Minibinder variants against glutathione S-transferase U17

The target was the C-terminal domain of Arabidopsis thaliana glutathione S-transferase U17.

Target sequence: DPYDRAMARFWAAYIDEKWFVALRGFLKAGGEEEKKAVIAQLEEGNAFLEKAFIDCSKGKPFFNGDNIGYLDIALGCFLAWLRVTELAVSYKILDEAKTPSLSKWAENFCNDPAVKPVMPETAKLAEFAKKIF

Starting binder sequence: SKEEKKEAKKMWKMFRKEKKEVFKRVEKLFENGGGNNIEKLMELIEELLILNFFLFSLLKIIFS

Backbone model:
């Protein structure tokens, strides 16, 4: 479906170019004002993604519906690093209170048979990240 | 560190291009109705997790 493909392309580009770039603020942030600005930017992006999930999923577990699709992969493959970043900055980037549907989606994605065996444990990845970062 | 930032930006562009190629393979998989091919999907997801690891680590260098 051309419309569904266009929407998936749009959201995948948003994730890579705007949402992911917003995370650089945490890597660069020297003070509380920069941190607050990054948080506001991420919360706005997460609100867009929450609405996109509701619209795309149509009540099903994934952006694609019943099964993992393109957009699920585009966003889901950042989840391990998202969780490590949350630990590093002591802030819940994917917050159930603010984006409940997206939080449930993240759980569904991580528990999927195609994902669970290859998804790194957050604690192990965080320890490795300390040695790199 | 200035030369490291230049090299990191070059690597960033390379890995972003590689990521786009993996996503073309993802599209091809779903075009064939292969979304239930768990092992192939798992391979593609693992490749993307690795690429995102490299891209994320390069952000540290680029914006440090």
């Amino acid at each position: 479906d051309p419309y569904d493909r266009a929407m998936a392309r749009f959201w995948a580009a948003y994730i890579d170019e705007k949402w992911f770039v917003a995370l650089r603020g945490f890597l660069k942030a020297g003070g509380e004002e920069e941190k607050k600005a990054v948080i506001a930017q991420l919360e706005e992006g997460n609100a867009f993604l929450e609405k996109a999930f509701i619209d795309c999923s149509k009540g099903k577990p994934f952006f694609n519906g019943d099964n993992i699709g393109y957009l699920d992969i585009a966003l889901g493959c950042f989840l391990a690093w998202l969780r490590v970043t949350e630990l590093a900055v002591s802030y819940k980037i994917l917050d159930e209170a603010k984006t409940p549907s997206l939080s449930k989606w993240a759980e569904n994605f991580c528990n999927d048979p195609a994902v669970k065996p290859v998804m790194p444990e957050t604690a192990k990845l965080a320890e490795f990240a300390k040695k790199i970062f | 560190s200035k030369e490291e930032k230049k090299e990191a930006k070059k690597m960033w562009k390379m890995f972003r291009k590689e990521k786009k190629e993996v996503f073309k393979r993802v599209e091809k998989l779903f075009e064939n109705g292969g979304g239930n091919n768990i092992e192939k999907l798992m391979e593609l997801i693992e490749e993307l997790l690795i690429l995102n690891f490299f891209l994320f680590s390069l952000l540290k260098i680029i914006f440090s």

All structures and effects on binding described here were predicted by computation, not measured.

1. K28N/M42R/L48I ranked better than the starting design and became the baseline. On binder helix 2, Arg42 kept methionine's contacts with target Ala114, Pro117 and Val118, and Ile48 replaced leucine against target Cys77. Position 28, on helix 1, had no steady partner before or after. Elsewhere, binder Arg16 gained a salt bridge to target Asp16, binder Ile45 and Leu49 reached target Ile73 and Pro120 respectively, and binder Ile38 left target Pro113. Arginine's long stem may cover a nonpolar patch while its charge stays in water, but no mutation was tested alone.

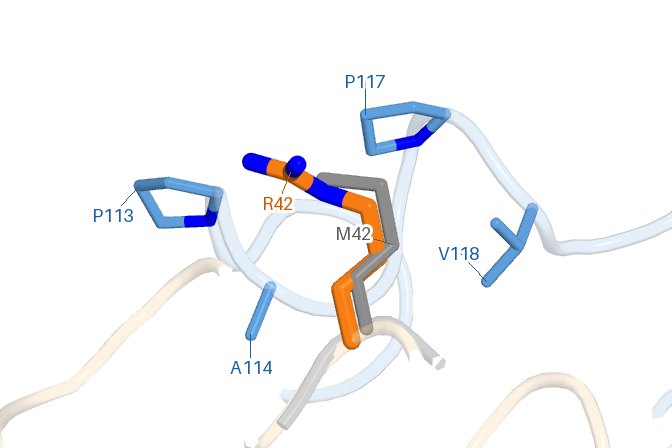
M42R beside target Pro113, Ala114, Pro117 and Val118, with the old side chain gray, the new one orange and target residues blue. Dashes in these pictures mark polar contacts in a single prediction; the description keeps to bonds found in a majority of the models.

2. R16M/E31F/R42E scored below the baseline and was dropped. Binder helix 1 lost salt bridges: Met16 only grazed target Asp16, and Phe31 lay against target Arg5 without glutamate's complementary charge. Binder Glu42 retained arginine's contacts, while binder Leu49 lost target Pro120. The missing charge pairs may have contributed, as may the charge reversal at position 42.

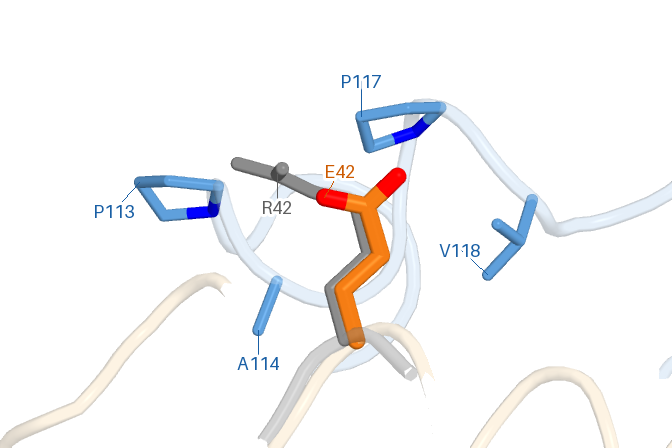
R42E with target Pro113, Ala114, Pro117 and Val118.

3. W12Y/R42F/F53N ranked far worse and was discarded. On helix 1, binder Tyr12 met target Phe20 as tryptophan had. Binder Phe42 lost target Ala114, and Asn53, on helix 2, gained a hydrogen bond to target Trp81 but gave up target Leu125 and Phe128. Binder Leu49 again lost target Pro120. Poorer packing along helix 2 was a plausible cause, though it could not be assigned to one mutation.

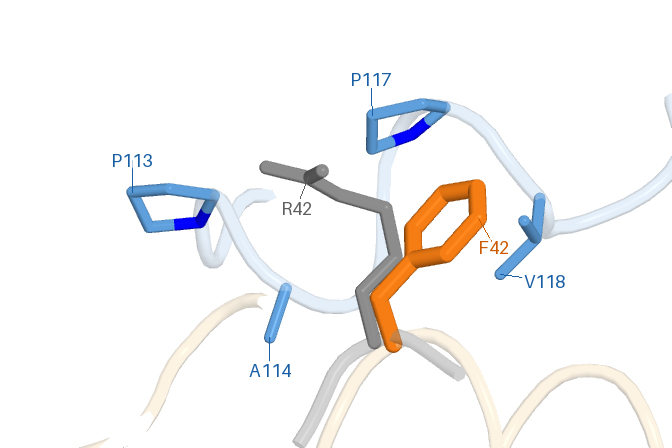
R42F with target Pro113, Ala114, Pro117 and Val118.

4. W12Y/L41I scored about level with the baseline, which was retained. Binder Tyr12 stayed against target Phe20, and binder Ile41 against target Ala114. Binder Val26 and Phe30 picked up target Tyr70, while binder Ile45 lost target Ala114. Both mutations preserved side-chain character, which probably explained the tolerance and made W12Y an unlikely cause of the previous drop.

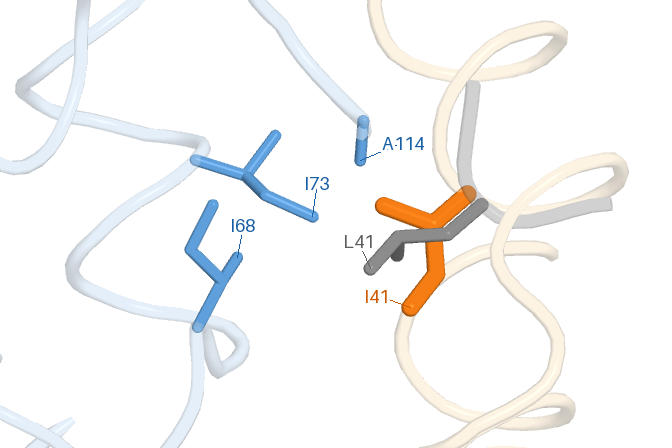
L41I among target Ile68, Ile73 and Ala114.

5. K19R/L59I was computed to be favorable, and both mutations were carried forward. Binder Arg19, on helix 1, maintained lysine's salt bridge with target Asp16. Near the end of helix 2, Ile59 kept target Arg24 and Leu27 but exchanged target Phe20 for Phe133. Binder Asn52 and Phe56 gained target Phe78 and Leu27 respectively. Arginine's broad charged group may pair better with aspartate, or the branched isoleucine may have helped its neighbors settle; the variant did not separate these possibilities.

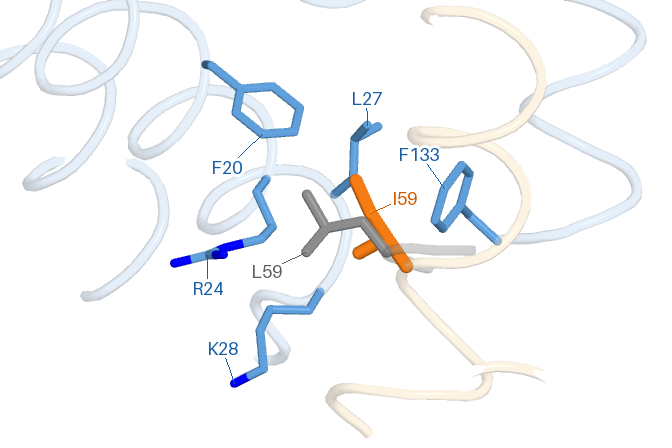
L59I with target Phe20, Arg24, Leu27, Lys28 and Phe133.

6. With W12Y/L29F/L55I, the ranking was essentially unchanged and the baseline stood. Binder Tyr12 traded contact with target Phe20 for a hydrogen bond to target Arg24, while binder Ile55 settled onto that same Phe20, which leucine had only brushed. Position 29 remained without a steady partner. Binder Glu27 lost its salt bridge to target Arg5, and binder Arg16 came near the like charge of target Arg24, so gains and losses may have cancelled.

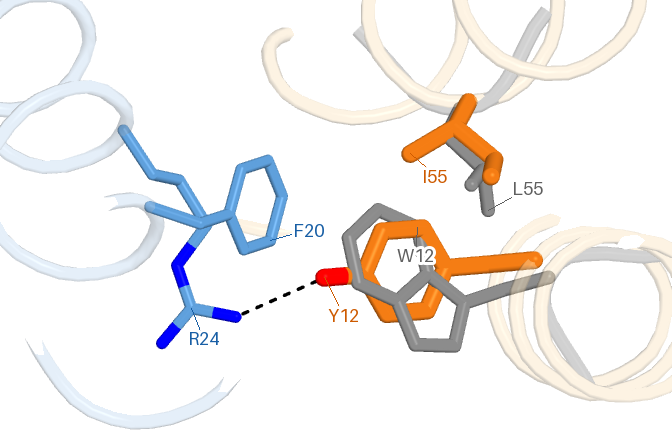
W12Y and L55I beside target Phe20 and Arg24.

7. W12Y/F23M/L41I ranked about the same as the baseline and was not kept. On helix 1, binder Met23 covered target Tyr70, Ile73 and Ala74 just as phenylalanine had, suggesting that this nonpolar patch did not require a ring. Binder Tyr12 held target Phe20 and added a hydrogen bond to target Arg24. Binder Ile41, however, only skimmed target Ile73 and Ala114, whereas leucine had rested against target Ile68 and Ala114.

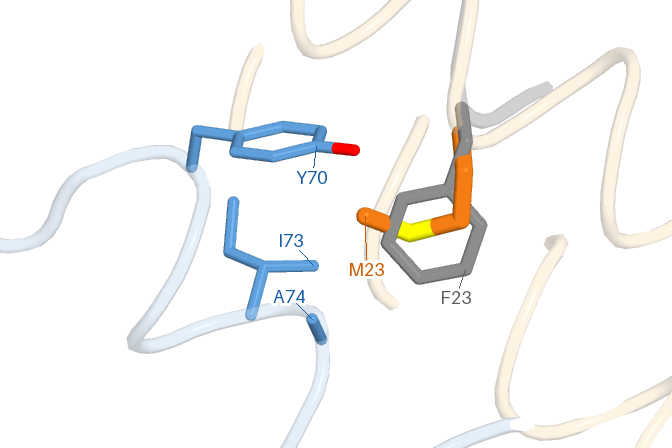
F23M against target Tyr70, Ile73 and Ala74.

8. I38V/L41I was computed to be neutral, leaving the baseline in place. At the start of binder helix 2, the smaller Val38 still reached target Pro113 and Ala114. Binder Ile41 kept target Ala114 but lost Ile68. Binder Val26 gained target Tyr70 as binder Ile45 lost target Ala114. These target loops appeared to accept modest changes in aliphatic shape.

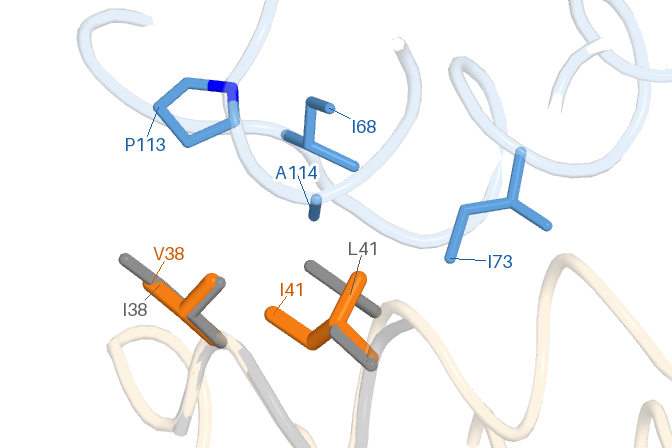
L41I and I38V with target Ile68, Ile73, Pro113 and Ala114.

9. I38L/E46I/K60F scored far below the baseline and was rejected. Binder Leu38 stayed on target Pro113 and Ala114, binder Ile46 stayed on target Val118, and binder Phe60 added target Leu27 to lysine's contact with target Phe133. Elsewhere, binder Leu41, Arg42 and Phe56 lost target Ile68, Pro117 and Leu27 respectively, although other contacts formed. The new ring may have competed with binder Phe56 for target Leu27, but the contacts did not explain so large a drop.

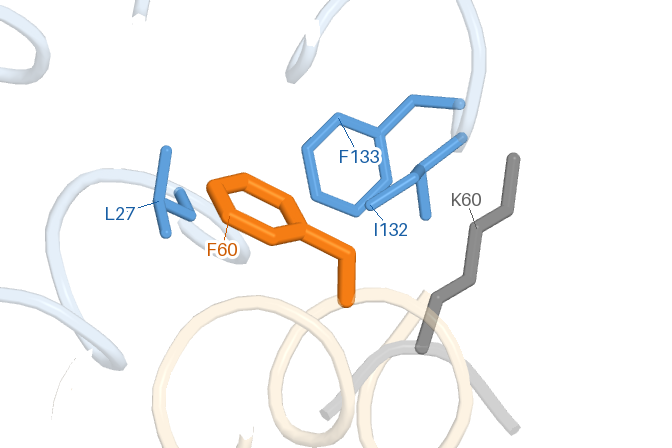
K60F beside target Leu27, Ile132 and Phe133.

10. I45Y/L49S/F53Y ranked alongside the baseline and was not adopted. In the middle of binder helix 2, Ile45 had touched target Ile73 and Ala114. Tyrosine there spread across target Ile73, Cys77, Phe109, Val115 and Val118 and hydrogen-bonded to the backbone of target Gly76. Binder Ser49 gave up leucine's hold on target Cys77, Met119 and Pro120 and scarcely reached Val118. Binder Tyr53 preserved contact with target Leu125 and Phe128. The larger residue at 45 may have compensated for the smaller one a turn away.

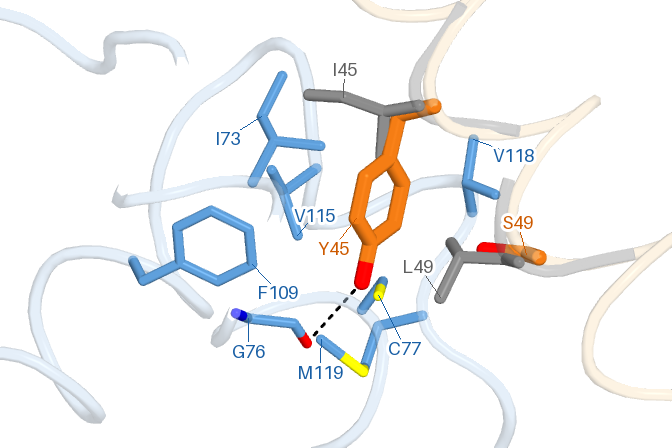
I45Y and L49S with target Ile73, Gly76, Cys77, Phe109, Val115, Val118 and Met119.

11. F23M/E46H/F53Q scored roughly even with the baseline, so nothing was carried forward. Binder Met23 again reproduced phenylalanine's contacts, and binder His46 took glutamate's place against target Val118. Binder Gln53 retained target Phe128 but lost Leu125. An aromatic ring at 53 therefore seemed dispensable, at least with a fairly long side chain in its place.

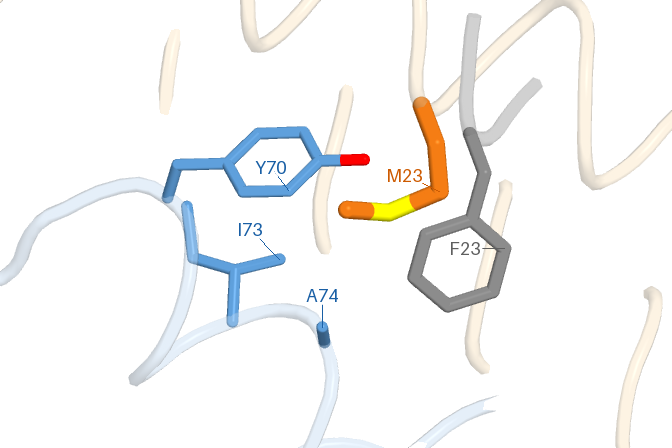
F23M with target Tyr70, Ile73 and Ala74.

12. F30Y/I38V/F53K made no appreciable difference to the ranking, and the baseline remained. Late in helix 1, binder Tyr30 formed a hydrogen bond to the backbone of target Ile68 and kept target Gly69, but left Tyr70 and Ile73. The polar bond may have offset the lost packing. Binder Val38 kept its partners, and binder Lys53, like glutamine, reached target Phe128 but not Leu125.

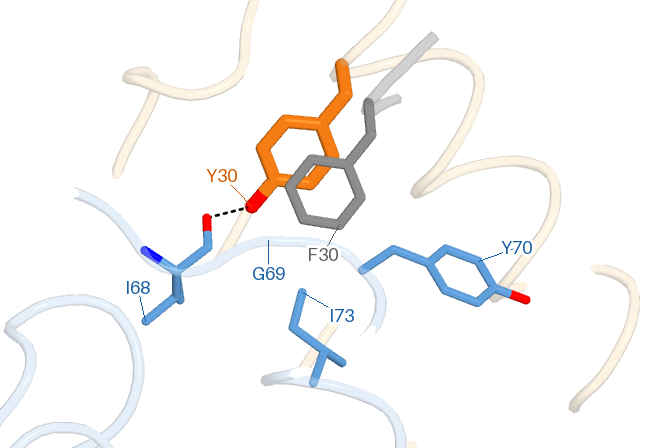
F30Y beside target Ile68, Gly69, Tyr70 and Ile73.

13. R16M/L29F/I38V ranked higher and became the new baseline. Binder Arg16 had by now only a glancing contact with target Phe20, and neither Met16 nor Phe29 steadily touched the target. Binder Val38 stayed on target Pro113 and Ala114. Binder Val26 gained target Tyr70, and binder Glu27 lost its salt bridge to target Arg5. These contacts did not explain the improvement. Unlike in variant 2, however, Arg16 had no salt bridge left to lose, which may have made it cheaper to replace.

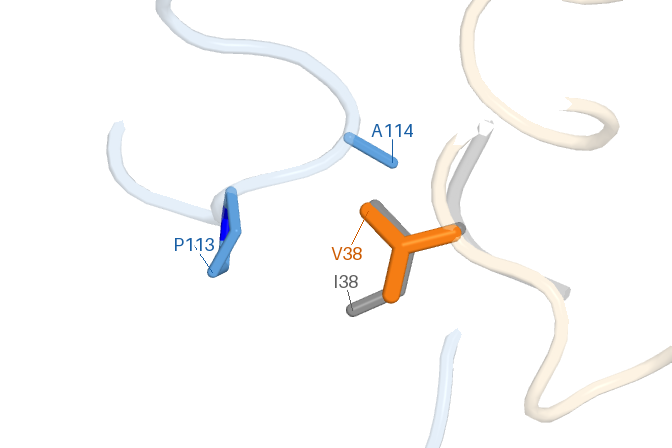
I38V against target Pro113 and Ala114.

14. E27D/F53Y scored on a par with the baseline and was set aside. On helix 1, binder Asp27 kept glutamate's salt bridge to target Arg9 and its contact with target Tyr70, and added a bridge to target Arg5. Binder Tyr53 matched phenylalanine against target Leu125 and Phe128. The extra charge pair brought no evident benefit, perhaps because water competes well for surface charges.

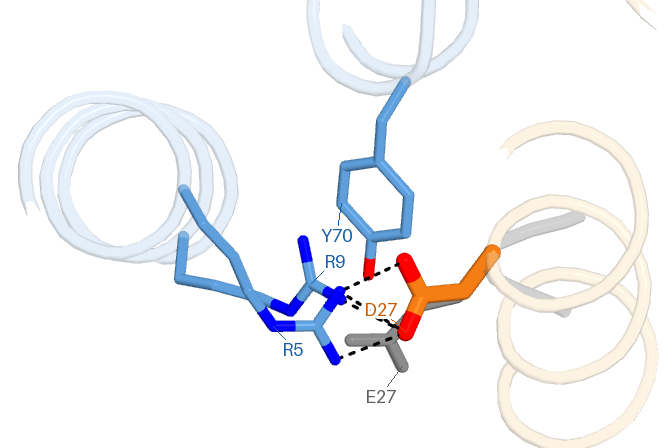
E27D with target Arg5, Arg9 and Tyr70.

15. L49A/F63R was computed to be unfavorable and was not retained. Binder Ala49 lost target Cys77, Met119 and Pro120 and kept only marginal contact with Val118. At the end of helix 2, binder Arg63 lost phenylalanine's contact with target Arg24 and put a positive charge beside target Lys28. Lost packing, repulsion or both could have been responsible. In contrast to variant 10, no enlarged neighbor accompanied the small residue at 49.

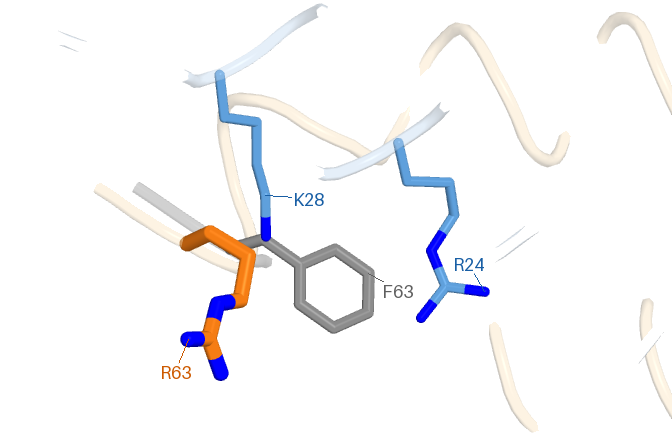
F63R beside target Arg24 and Lys28.

16. E27Y/F56Y/F63K ranked far lower, and the baseline was kept. Binder Tyr27 still touched target Arg9 and Tyr70 but could not form a salt bridge. Binder Phe56 had nestled among target Phe20, Leu23, Leu27, Phe78 and Trp81, whereas tyrosine met only target Trp81 and Leu125. Binder Lys63 left target Arg24 and Lys28 for Phe133. A hydroxyl may have been hard to bury in that nonpolar pocket, and lysine may have been repelled by the basic patch, but none of the mutations was isolated.

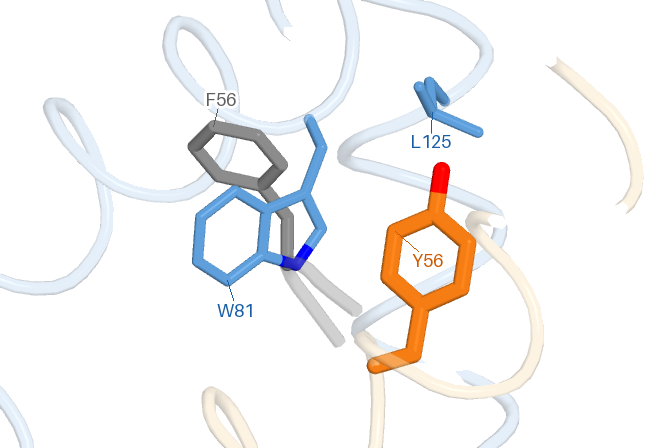
F56Y with target Trp81 and Leu125, the old binder overlaid on the new pose.

The best design was variant 13, which carried R16M/K19R/K28N/L29F/I38V/M42R/L48I/L59I. It ranked far better than the start, and its interface was predicted with confidence.

Final binder sequence: SKEEKKEAKKMWKMFMKERKEVFKRVENFFENGGGNNVEKLRELIEEILILNFFLFSLIKIIFS

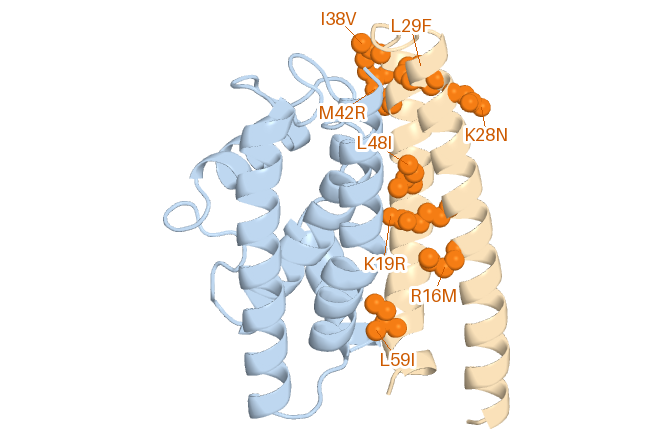
The whole final complex, with the target pale blue, the binder pale orange and side chains that differ from the start as orange spheres.

Overall, the predictions favored a largely nonpolar face on binder helix 2. Phe56 filled the target pocket lined by Phe20, Leu23, Leu27, Phe78 and Trp81, with binder Ile59 and Phe63 nearby. Binder Ile48, Leu49 and Asn52 gathered around target Cys77, the asparagine bonding to its backbone. Aliphatic residues at binder positions 38, 41 and 45 covered target Ala114, together with binder Arg42, which also hydrogen-bonded to the backbone of target Pro113.

On helix 1, the predictions favored bulky, mostly nonpolar residues at 23 and 30 over the target stretch from Ile68 to Ala74, a basic residue at 19 facing target Asp16, and an acid at 27 facing target Arg9. Binder position 12 tolerated tyrosine, 23 methionine, and 53 tyrosine, glutamine or lysine.

The changes to avoid were all seen in combination, so each remained only a suspect: glutamate or phenylalanine at 42, asparagine at 53, tyrosine at 27 or 56, a positive charge at 63, and shrinking 49 without added bulk nearby. Replacing charged residues at 31, 46 or 60 with nonpolar ones also accompanied weaker predicted binding.